Substitutions in a minibinder against a bacterial VOC family protein

The target was a bacterial VOC family protein, or possibly one domain of it.

Target sequence: MKQINPYLKFNGNCREAMTFYKDCLGGELTLNTVAGSPMEAAMPAAMKDLVLHAVLSTGAATVMGSDMSGPNGVSAGNNMTICVVCESREEIETAFARMAEGGTIKQPLSQQPFGMYGDLIDKYGYAWMFQFTGA

Starting binder sequence: SKLELQKKLVAVFKGFLEDIEENGATFQDLVNSKEYQDFLKDVEDENKKETIKDMVENAVKEGETTKPNAYYLMQQIYMLIAQ

Co-folded model of the target and the binder:
């Protein structure tokens, strides 16, 4: 085993969501769409912009996504949260504020005995927690 | 090559999608088709081959044969080949 990565599913807005995550977390985003792939030949034109596979690489971490969610779509659960471990106060403050845009803050970012912590539901329905414990 | 295998997969499903619309074809008809069986023979990775078989058999048992379900099945196999 080399790593475990979150793989997020979307109902057609994977490009928008993964671009938003790049804006929040930084890194390099690679998108592979139906358009320009062999699958285009068998799929309706309305599906050309669906994301087959997306990878956001932040150096130390990887977040994946796709629109390949099936005919019943995607529904939010409540038993998973993605934990972002930040390396500085500036990073956690900036990333948390950006990820919160259009979403719901559950625990405002604040200093705790174990370090800075906050959590939220983003505007796509995914749960995130942010942590920075210092040097 | 993975790309050539993916193109063959798409060709199989393109024919199947037409058969659903025109003839009321089912996932069982896909399993029984020469085109699918020939595609399956070209899958060299035995673990991937078994996974593909399981995906299609599950669609036969659990899935209603519709164009949306066929698109989803094709997409799942397509991404498996890419791994």

Every structure and binding outcome described here came from computation, not from experiment.

Round 1. V10I+Q75E+Y78F was predicted to weaken binding relative to the starting design, which remained the parent, the best design so far. In the binder, V10 on helix 1 had rested against target P38, M39 and A42, while on helix 5, Q75 had met target M39 and M68, and Y78 target P38 and M39. The variant could not be placed reliably on the target. A carboxylate beside methionines may have been costly, but its effect was not separated from those of the two conservative substitutions.

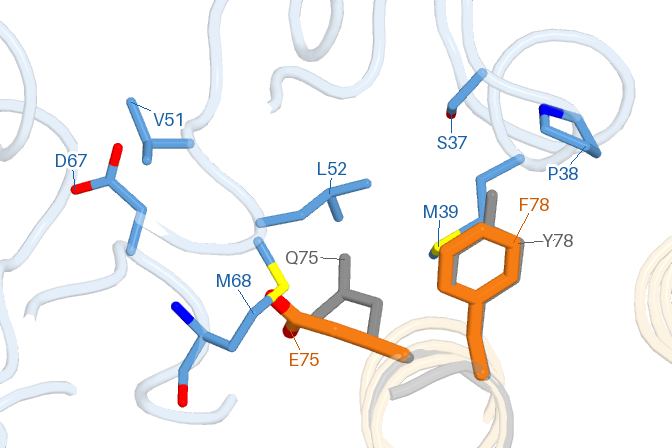
Q75E and Y78F, overlaid on the parent's pose with old side chains gray and new ones orange, among target S37, P38, M39, V51, L52, D67 and M68 in blue. The close-ups each come from a single predicted structure, whose polar contacts are dashed; only those that persist from model to model count as bonds in the text.

Round 2. V10L+M74Q+Y78A underperformed the parent in silico. Binder V10, M74 and Y78 had together covered the nonpolar target patch of P38, M39 and A42, and the variant had no dependable binding geometry. Removing an aromatic ring and introducing a polar amide plausibly left that patch less well covered, although the longer leucine could also have contributed.

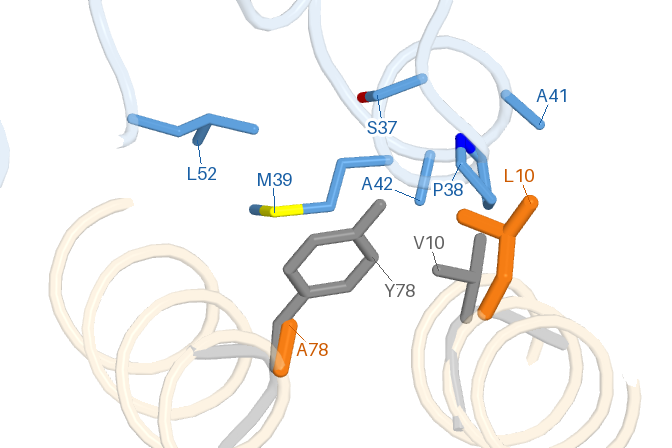
V10L and Y78A, overlaid on the parent's pose, with target S37, P38, M39, A41, A42 and L52.

Round 3. With K7R+N69Q+M79E, predicted binding was reduced. Binder K7 had lain against target P38, binder N69 had grazed target P71, and binder M79 had leaned on target H53. The variant's placement was too uncertain to assign new contacts. Methionine can fit against a histidine ring without the cost of stripping water from a charge, so M79E was a reasonable suspect, though never tested alone.

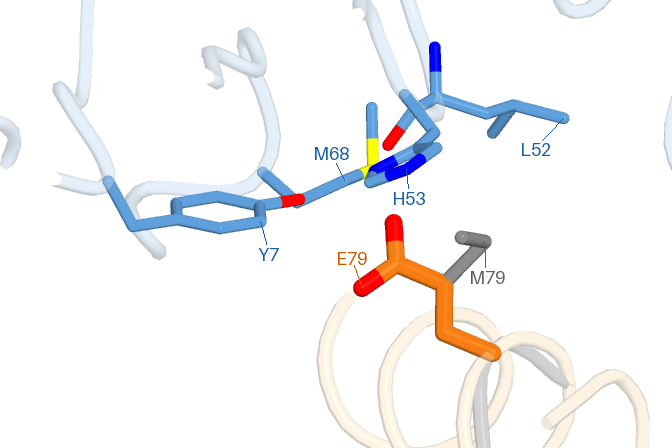
M79E, superimposed on the parent's pose, with target Y7, L52, H53 and M68.

Round 4. P68F was predicted to be harmful. Binder P68, in helix 5, had only brushed target P71, and the phenylalanine variant yielded no trustworthy model of the complex. So slight a contact did not explain the loss; the backbone restraint supplied by proline may have mattered more.

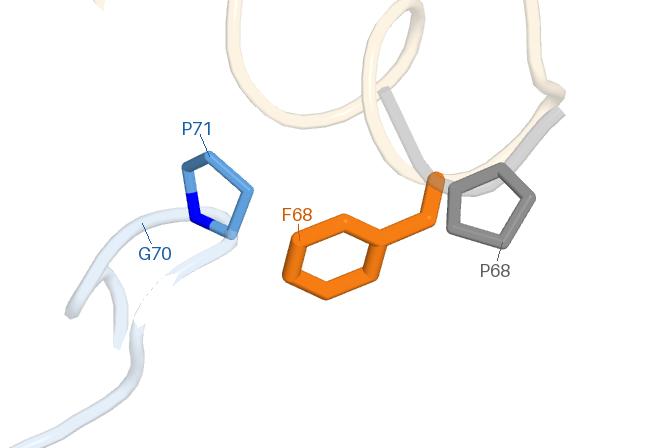
P68F with target G70 and P71.

Round 5. Predicted binding was weaker with Y72Q. Binder Y72 had lain along the target loop formed by S69, G70 and P71, and without it the binder's position was poorly defined. Glycine and proline offer surfaces that suit a flat aromatic ring, which a flexible amide probably could not replace.

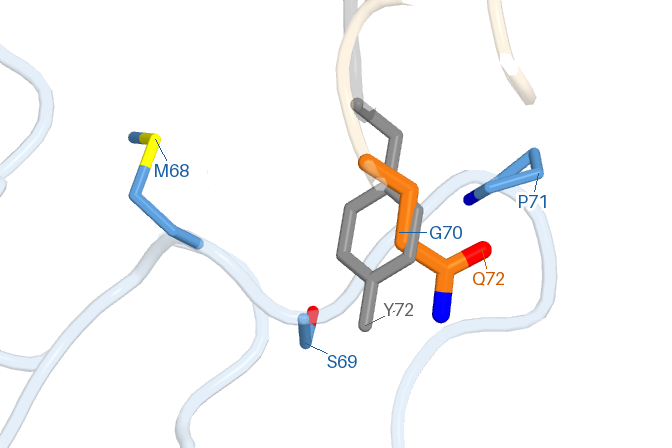
Y72Q with target M68, S69, G70 and P71.

Round 6. Y72G underperformed in silico. It removed the entire side chain that had covered target S69, G70 and P71, and no reliable arrangement of the two chains emerged. The result again suggested a need for the ring, although glycine may also have loosened helix 5.

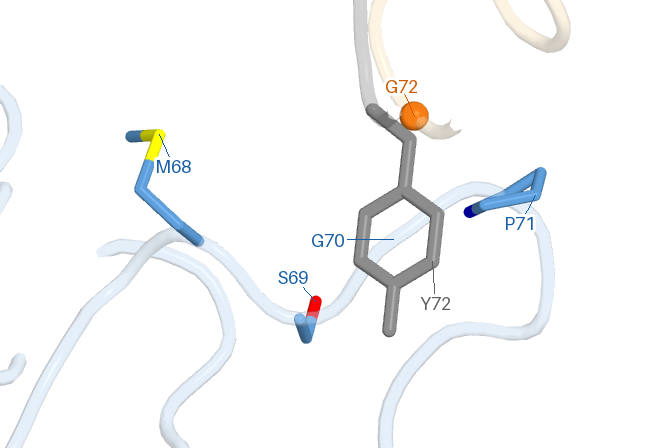
Y72G with target M68, S69, G70 and P71.

Round 7. K14Y was predicted to weaken binding. Binder K14, on helix 1, had made glancing contact with target A41 and A42, and where the tyrosine would sit could not be established. A rigid ring may have been harder to accommodate there than a flexible lysine, but the contacts did not settle the cause.

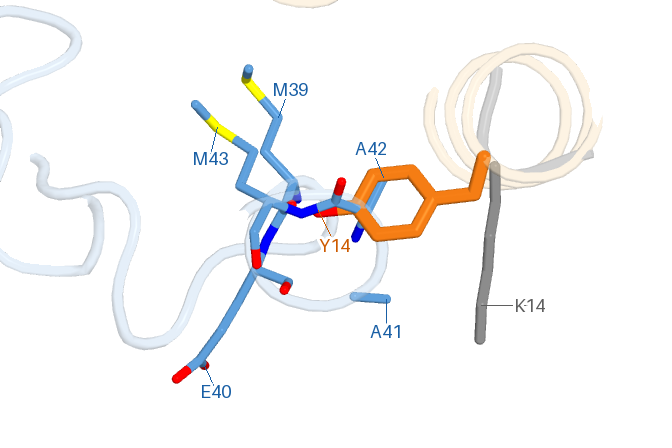
K14Y, overlaid on the parent's pose, with target M39, E40, A41, A42 and M43.

Round 8. For V10I+K14R+Y78K, predicted binding was reduced. Binder V10 and Y78 had shared target P38 and M39, with binder K14 at the fringe near target A41 and A42. The variant found no convincing placement. As in rounds 1 and 2, positions 10 and 78 changed together, so crowding at the valine could not be distinguished from loss of the tyrosine.

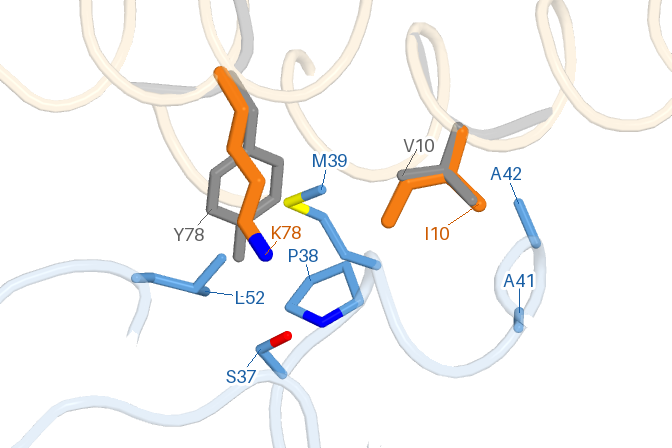
V10I and Y78K, superimposed on the parent's pose, with target S37, P38, M39, A41, A42 and L52.

Round 9. M74F was predicted to be harmful. Binder M74 had sat against target A42, whereas the variant's contacts were unresolved. Since both side chains are hydrophobic, shape was the likelier problem: methionine can bend into spaces that exclude a phenyl ring.

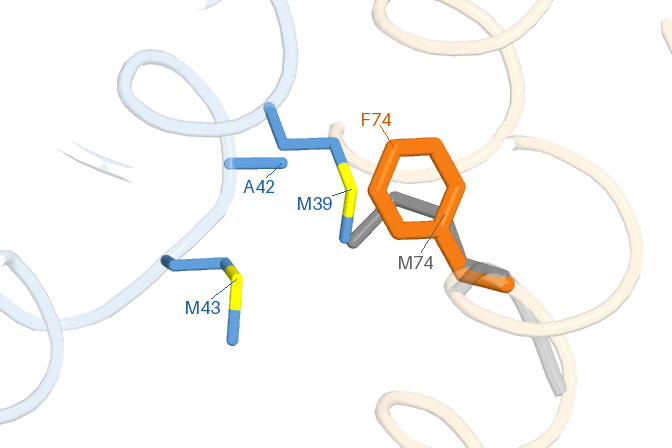
M74F, overlaid on the parent's pose, with target M39, A42 and M43.

Round 10. K14Y+Y72R+Q75R gave weaker predicted binding, and the starting design was still the parent. Binder K14 had skimmed target A41 and A42, binder Y72 had covered target S69 to P71, and binder Q75 had touched target M39 and M68. No secure pose was obtained. K14Y and removal of the Y72 ring had each underperformed alone, so little could be inferred about arginine at position 75.

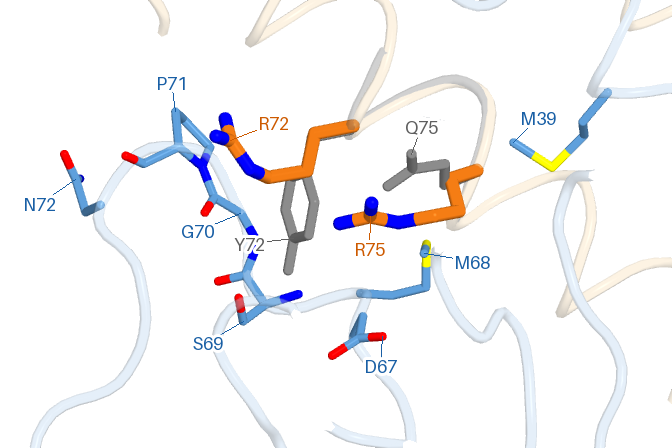
Y72R and Q75R, overlaid on the parent's pose, with target M39, D67, M68, S69, G70, P71 and N72.

Round 11. Q76K was predicted to strengthen binding, and the variant became the parent. Binder Q76, on helix 5, had lacked any consistent target contact, while the lysine just reached target M68. Nearby, binder Y78 gained contact with target L52, and binder M79 with target M68. The benefit may therefore have come from a better seating of the helix more than from the lysine's own light contact.

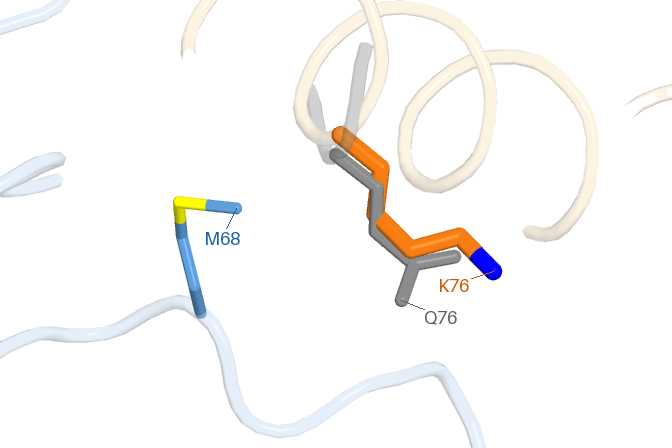
Q76K with target M68.

Round 12. With K7E, predicted binding was sharply reduced. Binder K7 had rested on target P38, and the glutamate variant could not be positioned with any certainty. Lysine's longer hydrocarbon stretch may have suited the proline ring in this parent, or the charge reversal may have mattered, but that contact alone did not explain so large a loss.

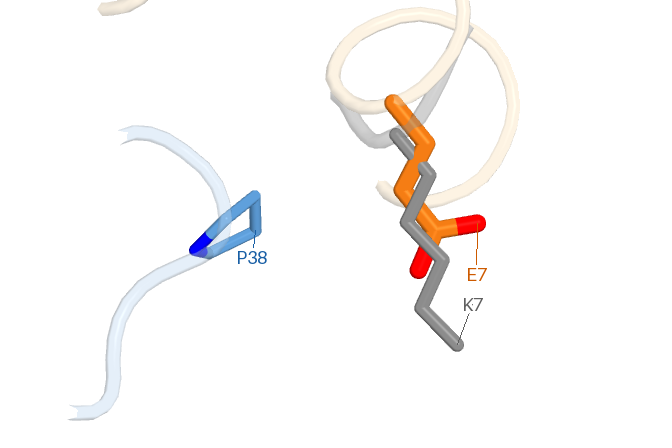
K7E with target P38.

Round 13. K7E+V31F+Q75W outperformed the parent in silico, and all three substitutions were carried forward. Where binder Q75 had met target M39 and M68, the tryptophan also reached target Y7 and L52 and formed a hydrogen bond to the L52 backbone. Binder E7 kept the contact with target P38, and position 31, on helix 2, stayed off the interface. Binder V10 picked up packing with target A41 and A42, as did binder N69 with target P71, while binder Y78 and M79 lost target L52 and M79 also lost target M68. An indole, with its broad nonpolar face and hydrogen-bond donor, was the likeliest source of the gain, although Q75W was not isolated. The cost of K7E evidently depended on the accompanying sequence.

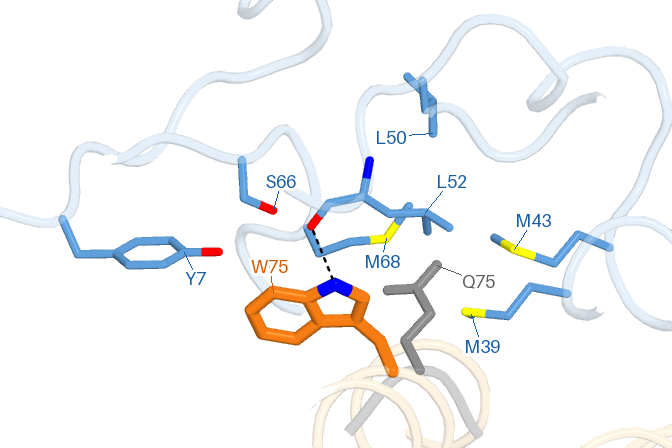
Q75W with target Y7, M39, M43, L50, L52, S66 and M68.

Round 14. Y72F left predicted binding essentially unchanged and was not adopted. Binder Y72 had made a hydrogen bond to target K9 in this parent; phenylalanine gave that up but still lay across target M68, S69, G70 and P71. Set beside the glutamine and glycine variants, this suggested that the ring did the useful work and the hydroxyl was dispensable.

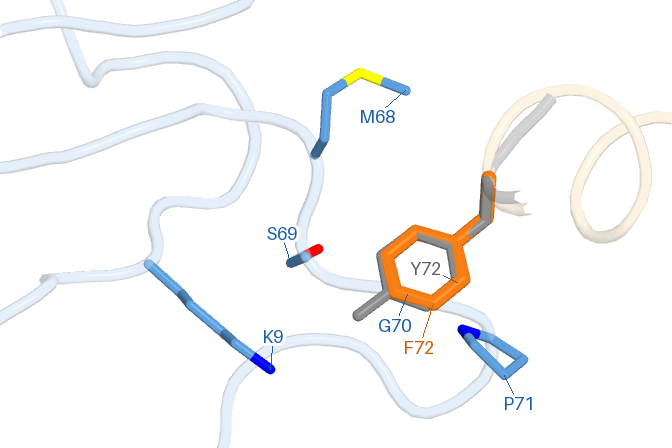
Y72F with target K9, M68, S69, G70 and P71.

Round 15. L3Y+E7Q+Y78E was predicted to weaken binding greatly. All three original binder residues had pressed against target P38, and Y78 against target M39 as well. Afterwards binder Y3 and E78 had no lasting target contact, and Q7 only grazed the proline. Binder V10, W75 and M79 also lost target M39, Y7 and H53, respectively. Replacing a ring with a charge beside nonpolar residues probably contributed, though the substitutions could only be judged together.

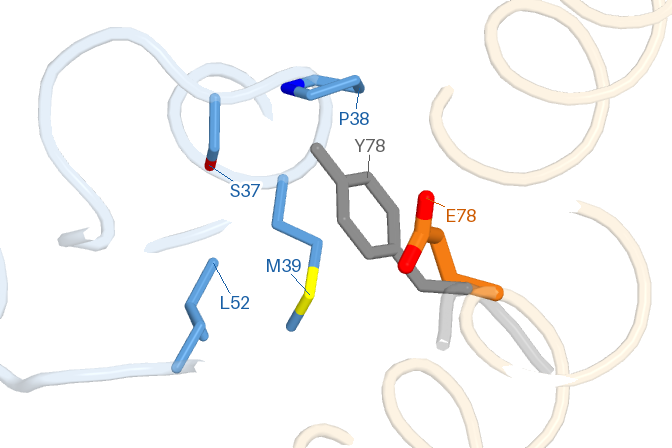
Y78E with target S37, P38, M39 and L52.

Round 16. L3I was predicted to be harmless but brought no clear gain, so the parent was kept. The isoleucine lost the contact that binder L3 had made with target P38, and binder W75 no longer met target Y7. Neither contact appeared to be essential.

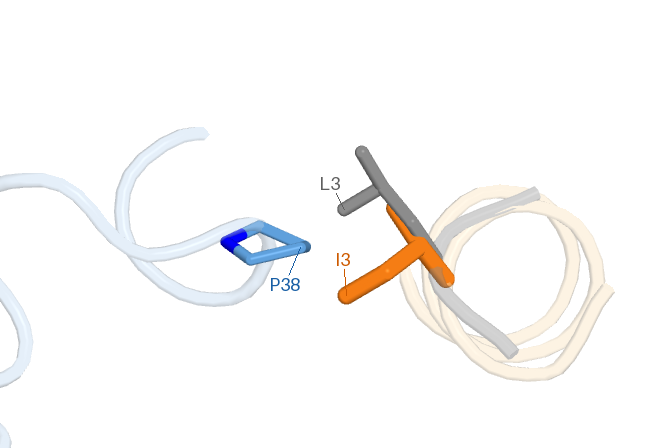
L3I with target P38.

Round 17. With N32D+D42E+A70V, predicted binding was improved, and this variant became the parent. These binder positions, on helices 2, 3 and 5 respectively, had no persistent target contact before or after, and binder W75 lost its contact with target Y7. The contacts did not explain the gain. An effect on the binder's own fold was possible, but could not be assigned to any one substitution.

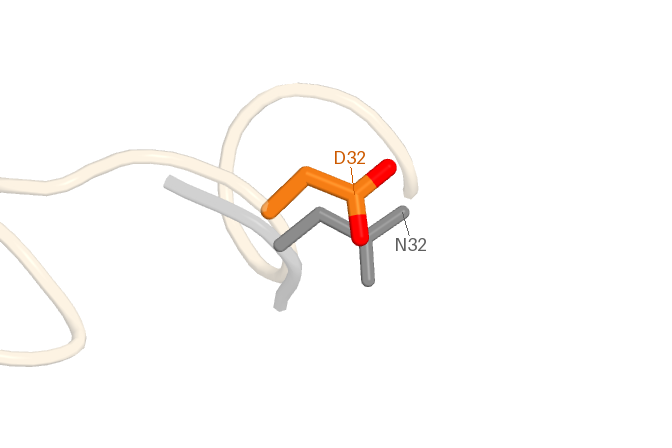
N32D, with no target residue near enough to be drawn.

Round 18. N69Q+Y71K+Y72F underperformed the parent in silico by a wide margin. Binder Y71 had spanned target M43, P44 and M47, whereas the lysine retained only M43. Binder Q69 and F72 preserved their predecessors' contacts with the target loop. Elsewhere, binder P68 gained target P71, but binder L17 lost target A42 and binder W75 lost its packing against target L52. Because Y72F alone had been neutral, Y71K was the most plausible cause, though a role for N69Q was not excluded.

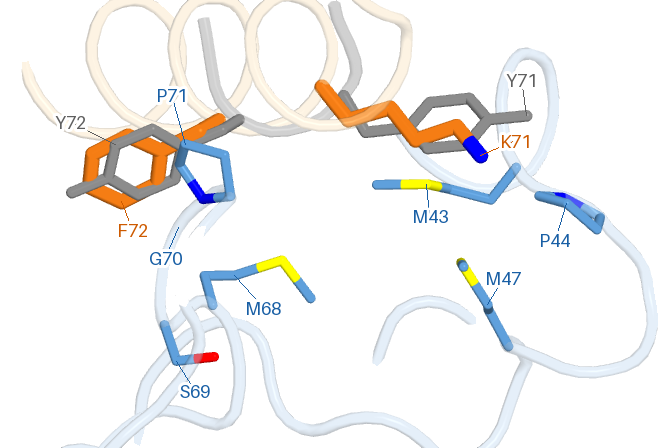
Y72F and Y71K with target M43, P44, M47, M68, S69, G70 and P71.

The best design overall came from round 17 and carried K7E+V31F+N32D+D42E+A70V+Q75W+Q76K. Its predicted binding was far stronger than that of the starting design, and its interface was modelled with confidence.

Final binder sequence: SKLELQEKLVAVFKGFLEDIEENGATFQDLFDSKEYQDFLKEVEDENKKETIKDMVENAVKEGETTKPNVYYLMWKIYMLIAQ

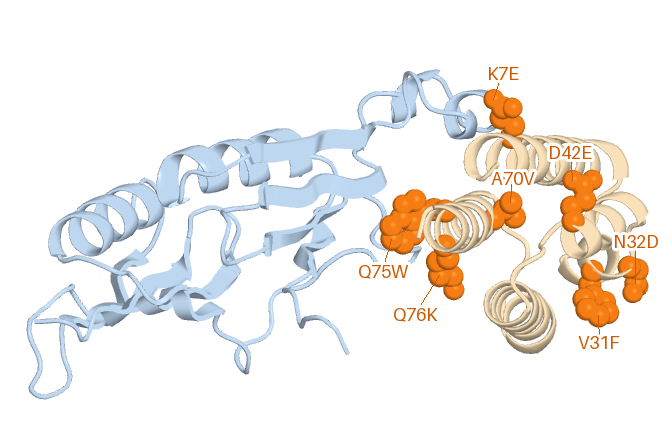
The whole final complex, with the target pale blue, the binder pale orange and the side chains that differ from the start as orange spheres.

The predictions favored a binder that covered the target's methionine- and proline-rich surface with aromatic and other nonpolar side chains, chiefly from helix 5. Binder W75 lay against target M39, L52 and M68 and hydrogen-bonded to the L52 backbone. Around it, the favored binder residues were tyrosine at 71 for target M43, P44 and M47, tyrosine or phenylalanine at 72 for the target loop from M68 to P71, and tyrosine at 78 for target P38 and M39. Flexible methionines completed this face, binder M74 meeting target M39 and A42 and binder M79 meeting target H53. Lysine at binder position 76 was the only substitution predicted to help on its own.

On helix 1, the favored design kept a compact valine at 10 against target P38, M39, A41 and A42, with binder K14 and L17 beside target A42. Binder positions 3 and 7 bordered target P38; the former accepted isoleucine, while the latter accepted glutamate alongside V31F+Q75W but not alone. The predictions argued against removing the ring at binder position 72 and against the aromatic replacements tried at 14, 68 and 74. Less directly, since the evidence came from combined substitutions, they disfavored larger side chains at 10 and charged ones at 71, 75, 78 and 79.